# Shaping a minibinder against an LmbE family protein

The target was an LmbE family protein from Tetrasphaera japonica, possibly a single domain of it: MTDLRKRTLHLPDGEADKRRTTLGLLPTGRRYRRAFEPGCSLGLMTRLLAERCDEVVAWDVSETAVSRARERCRDLTGVEVCRGAVPASWPDGRFDLVVLSEIGYFLQEEELARTLRLTVDALVEDGIVLLCHWRHPVDGWALDGEDVNAVFASSPSLRVEGTHEADDFVAIMLSRPGAGAP

The starting binder had 72 residues: MFFDEEELEVFLEILVEKIQFVAKKFGKKDLTFEEFLRLFIRFQPGNSEFGFTRKEIRHYARKAYRKYLRNQ

The predicted pose of the binder on its target:
């Protein structure tokens, strides 16, 4: 049996470590013009994205989440928080960063496929998709984080650039290759 | 980054709303409190790692779930 103190000692930084690890996959020093984050929840990742992005478009289906994320980010310019659900709708314009954290397994298979198409179409050349999802099966859900990663990695329009596998989550970075890529 | 009791409660309210939104969208039955709590524990396996005991988590999860039901 694993030492219970080790499990308890992970508590204060568990979610912060996951967010930092996911963003750590991004190329060092790269700044982004416009990021899209569906499923922003309390806006914690949204604030971190704002440090590296000129603009962040953050969506959530929960009005409670939108209200709290707006409050958390009210001192930031360039952050827009709205109520919205992918793939039923999608924001206008192009993005050089799309972050899908803990939302993919809330989608049915057809919705996930549509989300992939919308993501690819919205990315600029050399744009990046970051995925971060719980990796274990969840009782009553058809998809888990490994399934979401597999769907995105199967796209001929995206190339896997990096992966971080932790015990409980998996983060993966994919890029849309530029013209002249092999 | 630590949740205080208020932020934990709000997080649980958001999670209830999100899970039930998915269930309603696809014609699935609303989850019972025990089903919701089981998903929360599995989805966040180190719940004691937020500085709260399992008893406290259950308490705030029940508050969030009951609030959701009252607002329907």
């Amino acid at each position: 049996m694993t030492d219970l103190r080790k499990r308890t000692l992970h508590l204060p930084d568990g979610e912060a470590d996951k967010r930092r690890t996911t963003l750590g996959l991004l190329p060092t020093g790269r700044r982004y013009r416009r990021a899209f984050e569906p499923g922003c929840s309390l806006g914690l990742m949204t604030r971190l994205l704002a440090e590296r992005c000129d603009e962040v478009v953050a969506w959530d289906v929960s009005e409670t989440a939108v209200s709290r994320a707006r409050e958390r980010c009210r001192d930031l310019t360039g952050v827009e928080v709205c109520r919205g659900a992918v793939p039923a709708s999608w924001p206008d314009g192009r993005f050089d960063l799309v972050v899908l954290s803990e939302i993919g397994y809330f989608l049915q298979e057809e919705e996930l496929a549509r989300t992939l198409r919308l993501t690819v179409d919205a990315l600029v050349e050399d744009g990046i998709v970051l995925l971060c999802h719980w990796r274990h099966p969840v009782d009553g859900w058809a998809l888990d984080g490994e399934d979401v990663n597999a769907v995105f990695a199967s796209s001929p329009s995206l190339r896997v650039e990096g992966t971080h596998e932790a015990d409980d989550f998996v983060a993966i970075m994919l890029s849309r290759p530029g013209a002249g890529a092999p | 980054m630590f949740f205080d009791e208020e932020e934990l409660e709000v997080f649980l309210e958001i999670l209830v709303e999100k899970i039930q939104f998915v269930a309603k969208k696809f014609g699935k039955k609303d989850l019972t409190f025990e089903e919701f709590l089981r998903l929360f524990i599995r989805f966040q396996p180190g719940n004691s790692e937020f500085g709260f005991t399992r008893k406290e988590i259950r308490h705030y999860a029940r508050k969030a779930y009951r609030k959701y039901l009252r607002n329907q």

The site combined nonpolar and charged patches. In the binder's first helix, Ile14 lay against target Leu42, Thr64 and Ala65, while Glu6 and Glu7 paired with target Arg68 and Arg72. The second helix met target Tyr105, Phe106, Val138 and Trp141, and the loop after it reached target Glu15 and Trp134.

All structures and changes in binding described here were computed, and none was checked by experiment. Every substitution was made in the binder, and each mutant was compared with the running best.

## 1. Leu39Ile

Leu39, in the second helix, rested on target Trp141. Predicted affinity was essentially unchanged, so the starting design stayed. Isoleucine kept that contact and added target Val138, suggesting that either branched hydrocarbon suited this surface.

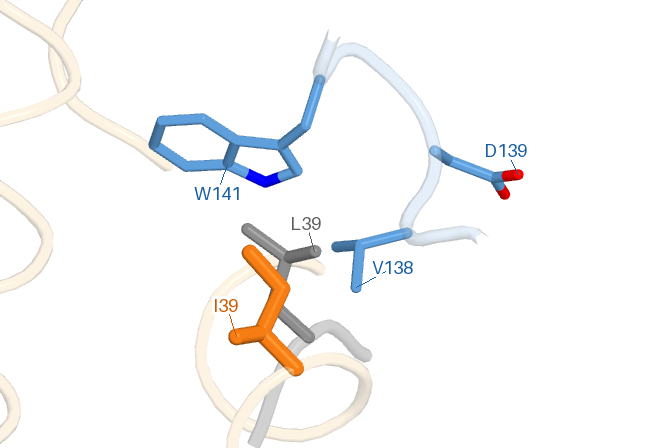
Leu39Ile near target Val138 and Trp141, with the old side chain gray, the new one orange and target residues blue. The close-ups each come from a single predicted structure, whose polar contacts are dashed; the text follows the consensus of the predictions, so the two can differ.

## 2. Glu49Val

Loop residue Glu49 only grazed target His10, Leu11 and Pro12. The mutant was predicted to bind about as well and was not kept. Valine found no lasting partner, and the glutamate had apparently contributed little.

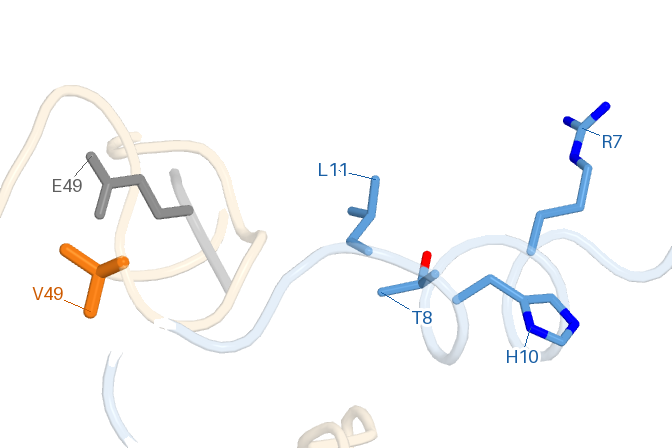
Glu49Val beside target His10 and Leu11.

## 3. Gln44Leu + Glu49Pro

Gln44, at the end of the second helix, brushed target Glu15, and Glu49 skimmed target residues 10 to 12. Predicted affinity increased greatly, making this mutant the running best.

The binder shifted its pose. Pro49 lay against target Glu15 and formed a backbone hydrogen bond with target Gly14, whereas Leu44 had no stable contact. Binder Glu17 and Lys25 gained hydrogen bonds to the backbone of target Thr64 and Phe106, respectively. Proline may have stiffened the loop in a useful shape, but neither substitution was tested alone.

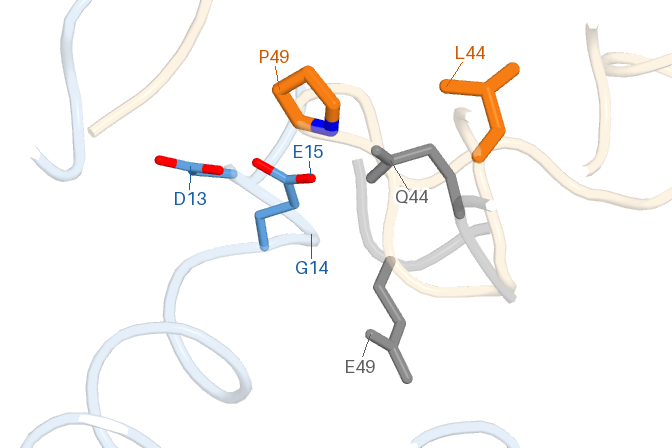
Gln44Leu + Glu49Pro near target Gly14 and Glu15, with the old binder overlaid on the new pose.

## 4. Glu13Gln

In the first helix, Glu13 made marginal contact with target Thr64. This mutant was predicted to bind more tightly and became the running best. Gln13 settled against Thr64, and binder Met1 gained packing on target Asp13. A neutral amide probably sat more comfortably than a carboxylate so close to target Glu63.

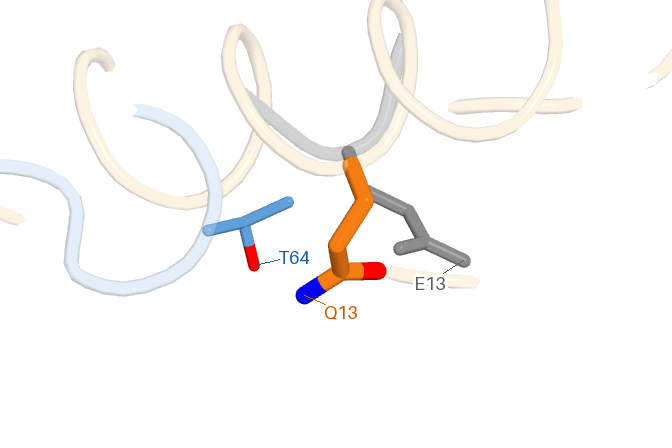
Glu13Gln beside target Thr64.

## 5. Leu8Met + Gly46Leu

Leu8, in the first helix, touched target Leu9 and Leu11, while loop residue Gly46 hydrogen-bonded through its backbone to target Glu15. Predicted affinity decreased, and the pair was dropped.

Met8 retained only Leu9. Leu46 met target Lys18 and Phe169 but lost the hydrogen bond, and binder Met1 let go of target Asp13. The loop may have needed glycine's flexibility, although either substitution could have been responsible.

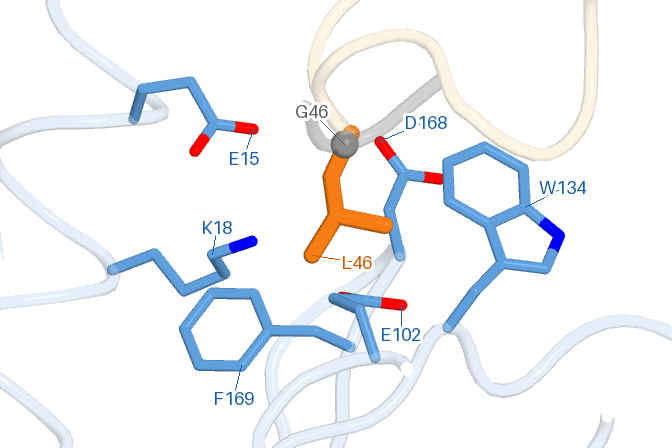
Gly46Leu among target Glu15, Lys18 and Phe169.

## 6. Phe2Leu

Near the binder's N-terminus, Phe2 covered target His10, Leu11 and Pro12. Predicted affinity hardly moved, and phenylalanine stayed. Leu2 held none of those contacts, so this peripheral packing may have been dispensable.

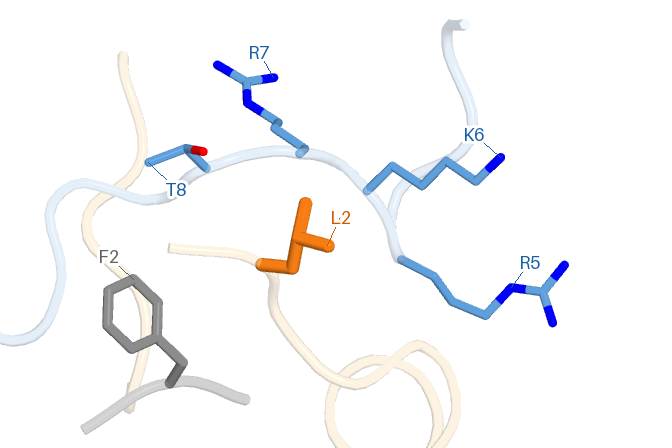
Phe2Leu near target Arg5 to Thr8, with the old binder overlaid on the new pose.

## 7. Pro45Lys

Pro45, just beyond the second helix, lightly touched target Glu15. The mutant was predicted to bind more tightly and took over as the running best.

Lys45 packed against target Trp134 and made a backbone hydrogen bond to target Tyr105. Binder Arg42 reached target Trp141 and Gly46 bonded to target Lys18, though binder Phe11 and Val22 lost packing. Replacing proline frees a backbone NH and relaxes the chain, which may have let the loop reseat while lysine's long hydrocarbon stem lay on the tryptophan.

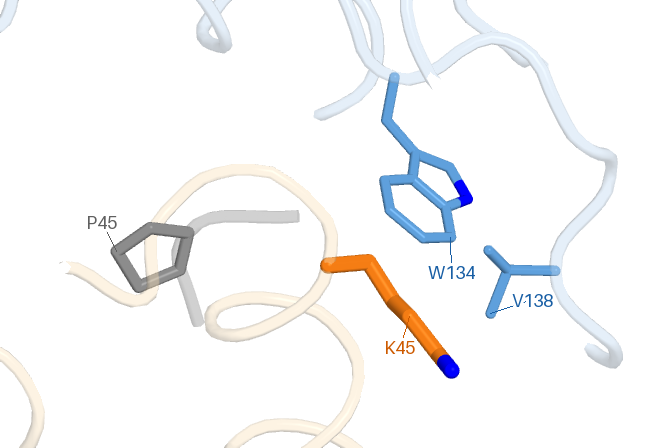
Pro45Lys near target Trp134 and Val138, with the old binder overlaid on the new pose.

## 8. Phe26Tyr

Phe26, late in the first helix, leaned on target Gln108. There was no appreciable change in predicted affinity, and the running best stood. Tyrosine made the same contact, and its hydroxyl seemed to add nothing.

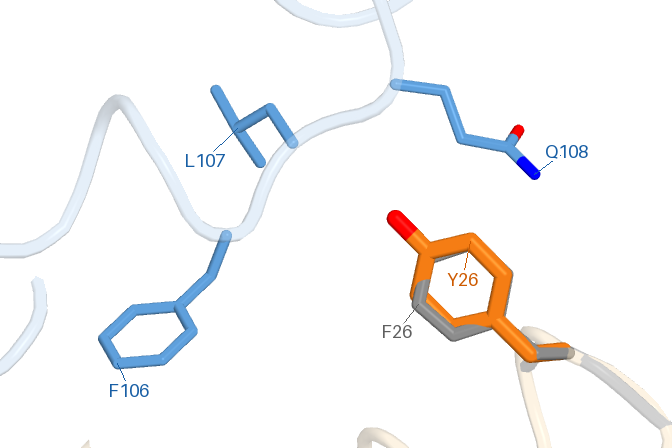
Phe26Tyr beside target Gln108.

## 9. Phe21Leu + Lys45Phe

Phe21, in the first helix, spanned target Val61 and Ala85, while Lys45 engaged target Tyr105 and Trp134. Predicted affinity decreased sharply, and both substitutions were discarded.

Leu21 reached only Val61. Phe45 packed against target Lys18, Trp134, Asp168 and Phe169, and its backbone bonded to Lys18 in place of Tyr105. The binder's N-terminus also loosened. Broader packing at position 45 thus did not rescue the mutant, but the cost could not be divided between the two changes.

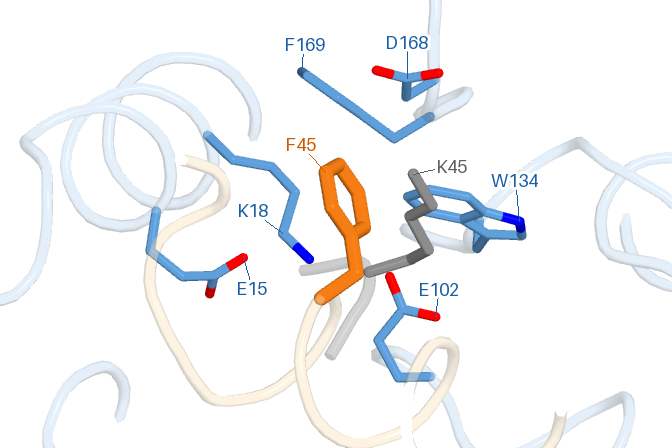
Lys45Phe among target Lys18, Trp134, Asp168 and Phe169, with the old binder overlaid on the new pose.

## 10. Leu8Asp + Phe21Leu

Leu8 now rested on target Thr8, and Phe21 on target Val61 and Ala85. This mutant was predicted to bind far more weakly and was set aside.

Asp8 had no persistent contact, Leu21 again missed Ala85, and binder Met1 lost target Asp13 and Leu44. Two large losses sharing Phe21Leu cast suspicion on the smaller side chain, without isolating its effect.

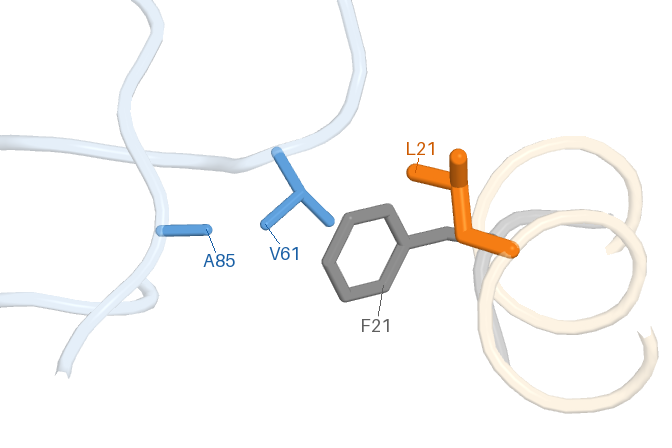
Phe21Leu beside target Val61 and Ala85.

## 11. Gly46Asn

The backbone of Gly46 was hydrogen-bonded to target Lys18. Predicted affinity decreased, so glycine remained. Asn46 preserved that bond and added packing on target Glu102 and Trp134, but binder Arg42 lost target Trp141 and Lys45 lost its bond to target Tyr105. As possibly with leucine earlier, a side chain here seemed to disturb its neighbours.

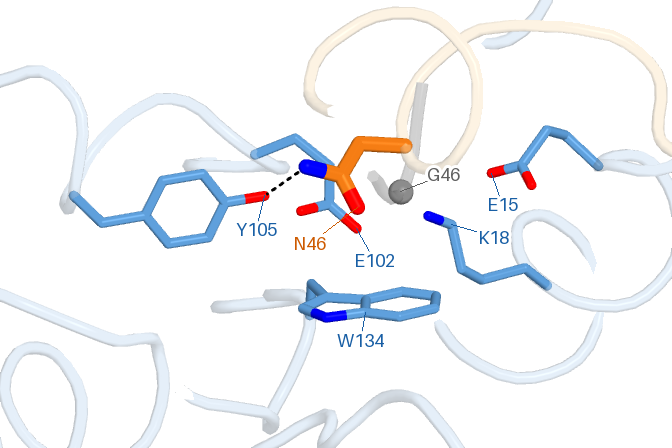
Gly46Asn among target Lys18, Glu102, Tyr105 and Trp134.

## 12. Glu6Asp

Glu6, early in the first helix, by now only brushed target Arg68. The mutant was predicted to bind much as before and was not adopted. Asp6 formed a salt bridge with Arg68, but exposed ion pairs often gain little because they compete with water.

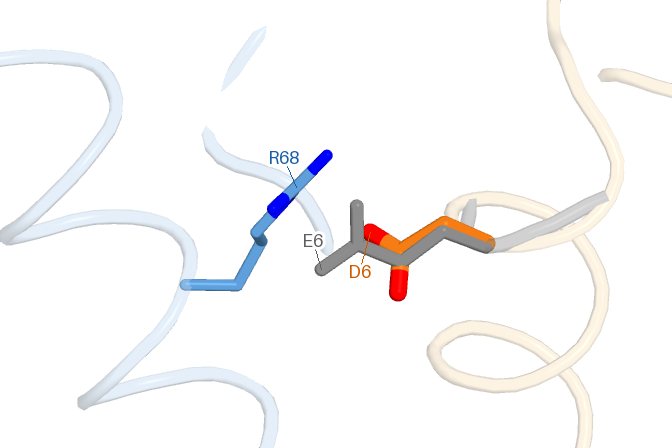
Glu6Asp beside target Arg68.

## 13. Tyr60Ser

In the third helix, Tyr60 had glancing contact with target Leu4 and Thr8. Predicted affinity decreased, and tyrosine was retained. Serine made no regular contact, and binder Met1 and Lys45 lost their holds on target Leu44 and Tyr105, respectively. The local contacts explained little; perhaps the ring supported the binder's own fold.

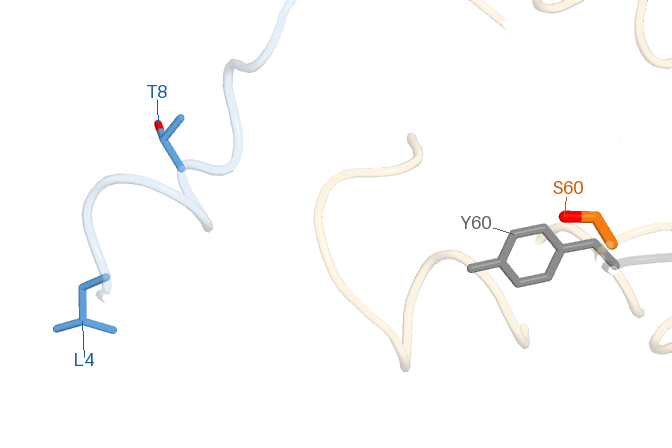
Tyr60Ser near target Leu4 and Thr8.

## 14. Phe50Tyr

Loop residue Phe50 sat against target Leu11. The mutant was predicted to bind more weakly and went no further. Tyr50 merely skirted target Leu9, His10 and Pro12, while binder Met1 and Phe2 lost contacts with the same stretch of the target. The hydroxyl may have been hard to accommodate against a nonpolar surface.

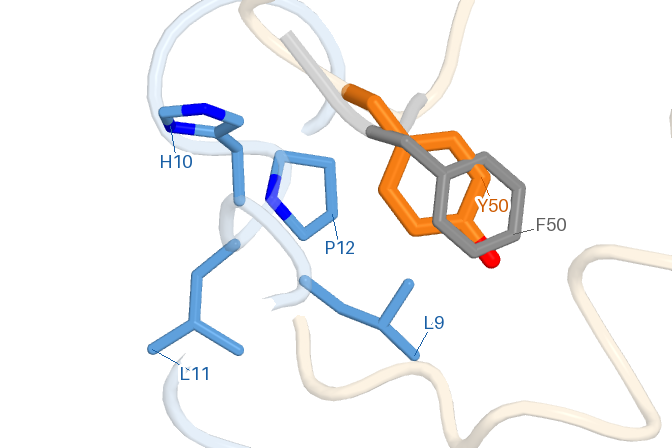
Phe50Tyr beside target Leu9 to Pro12.

## 15. Glu5Tyr + Val10Gln

In the first helix, Glu5 grazed target Leu9 and Val10 lay against target Arg68. Predicted affinity decreased, leaving the running best in place.

Tyr5 met target Arg5, and Gln10 added a hydrogen bond to Arg68 while keeping the packing. Binder Glu56 lost target Leu4. These contacts neither clearly explained the decline nor showed which substitution caused it.

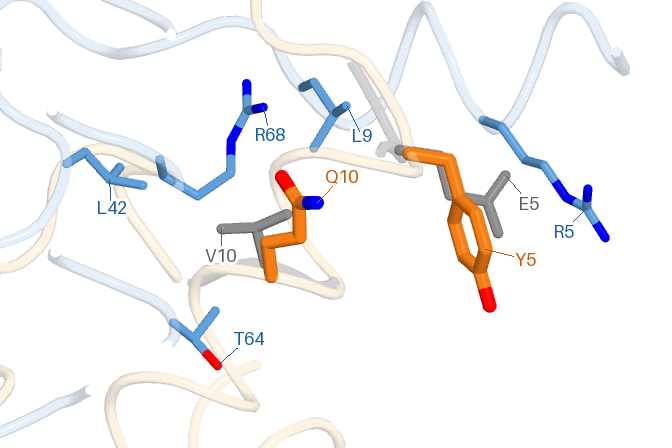
Glu5Tyr + Val10Gln near target Arg5, Leu9 and Arg68.

## 16. Phe21Gln

The ring of Phe21 covered target Val61 and Ala85. With glutamine there, the binder was predicted to bind more weakly, and the change was dropped. Gln21 touched Val61 but not Ala85, and binder Lys45 and Asn47 lost backbone hydrogen bonds. Like leucine, glutamine probably covered too little of this nonpolar patch.

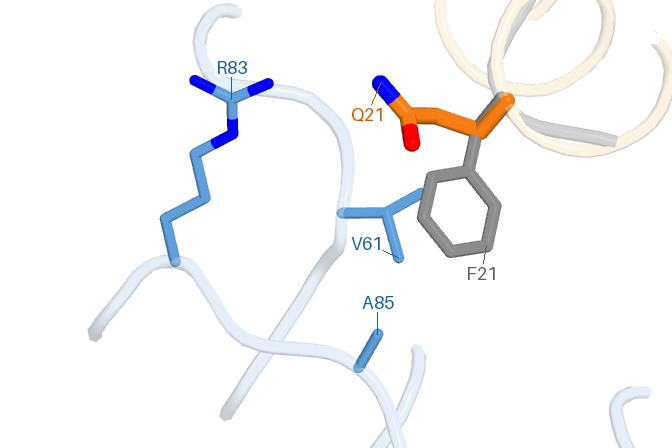
Phe21Gln near target Val61 and Ala85.

## 17. Phe21Glu

This substitution placed an acid where Phe21 met target Val61 and Ala85. Predicted affinity decreased, and phenylalanine was kept. Glu21 held Val61 and formed a salt bridge with target Arg83, yet lost Ala85, as had every replacement tried here. The ion pair apparently could not make up for the ring.

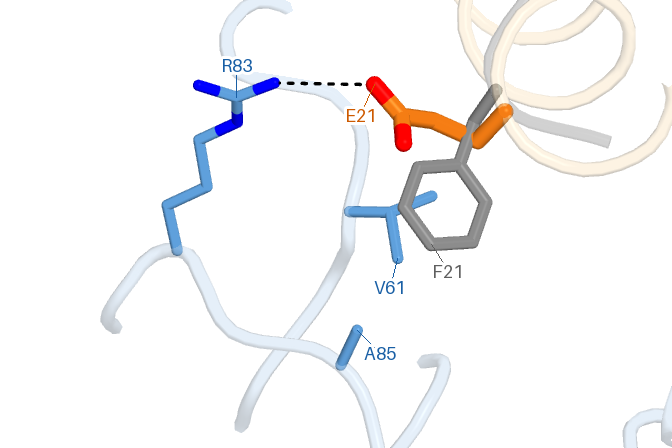
Phe21Glu among target Val61, Arg83 and Ala85.

## What this target wants from a binder

The best design was mutant 7, which carried Glu13Gln + Gln44Leu + Pro45Lys + Glu49Pro and was predicted to bind far more tightly than the start: MFFDEEELEVFLQILVEKIQFVAKKFGKKDLTFEEFLRLFIRFLKGNSPFGFTRKEIRHYARKAYRKYLRNQ

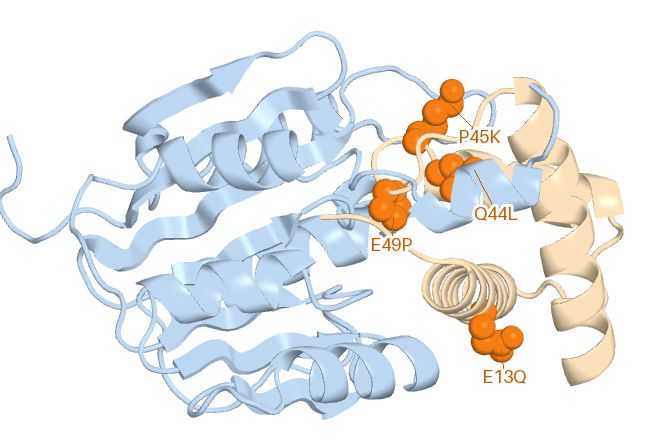
The final complex, with the target pale blue, the binder pale orange and side chains that differ from the start shown as orange spheres.

Along the binder's first helix, the predictions favored phenylalanine at position 21, spanning target Val61 and Ala85, and neutral glutamine at 13, beside target Thr64. The modelled interface also rested on residues that were never varied. Nonpolar Ile14 lay on target Leu42, Thr64 and Ala65, and Glu17 hydrogen-bonded to target Ser62 and Thr64. Binder Glu7 paired with target Arg68 and Arg72, binder Lys18 with target Asp60, and binder Lys25 with target Glu111. From the second helix, Leu39, Arg42 and Phe43 together covered the aromatic patch around target Phe106 and Trp141.

In the binder loop spanning 45 to 50, backbone hydrogen bonding seemed to matter more than bulk. The predictions favored lysine at 45, glycine at 46, proline at 49 together with leucine at 44, and phenylalanine at 50. Conservative changes at 2, 6, 26 and 39 made little difference.

The predictions argued against replacing the ring at 21 with smaller or polar groups, adding a side chain at 46, adding a hydroxyl at 50, or shrinking Tyr60 to serine. An extra salt bridge or packing contact did not by itself raise predicted affinity, especially when established contacts were lost elsewhere.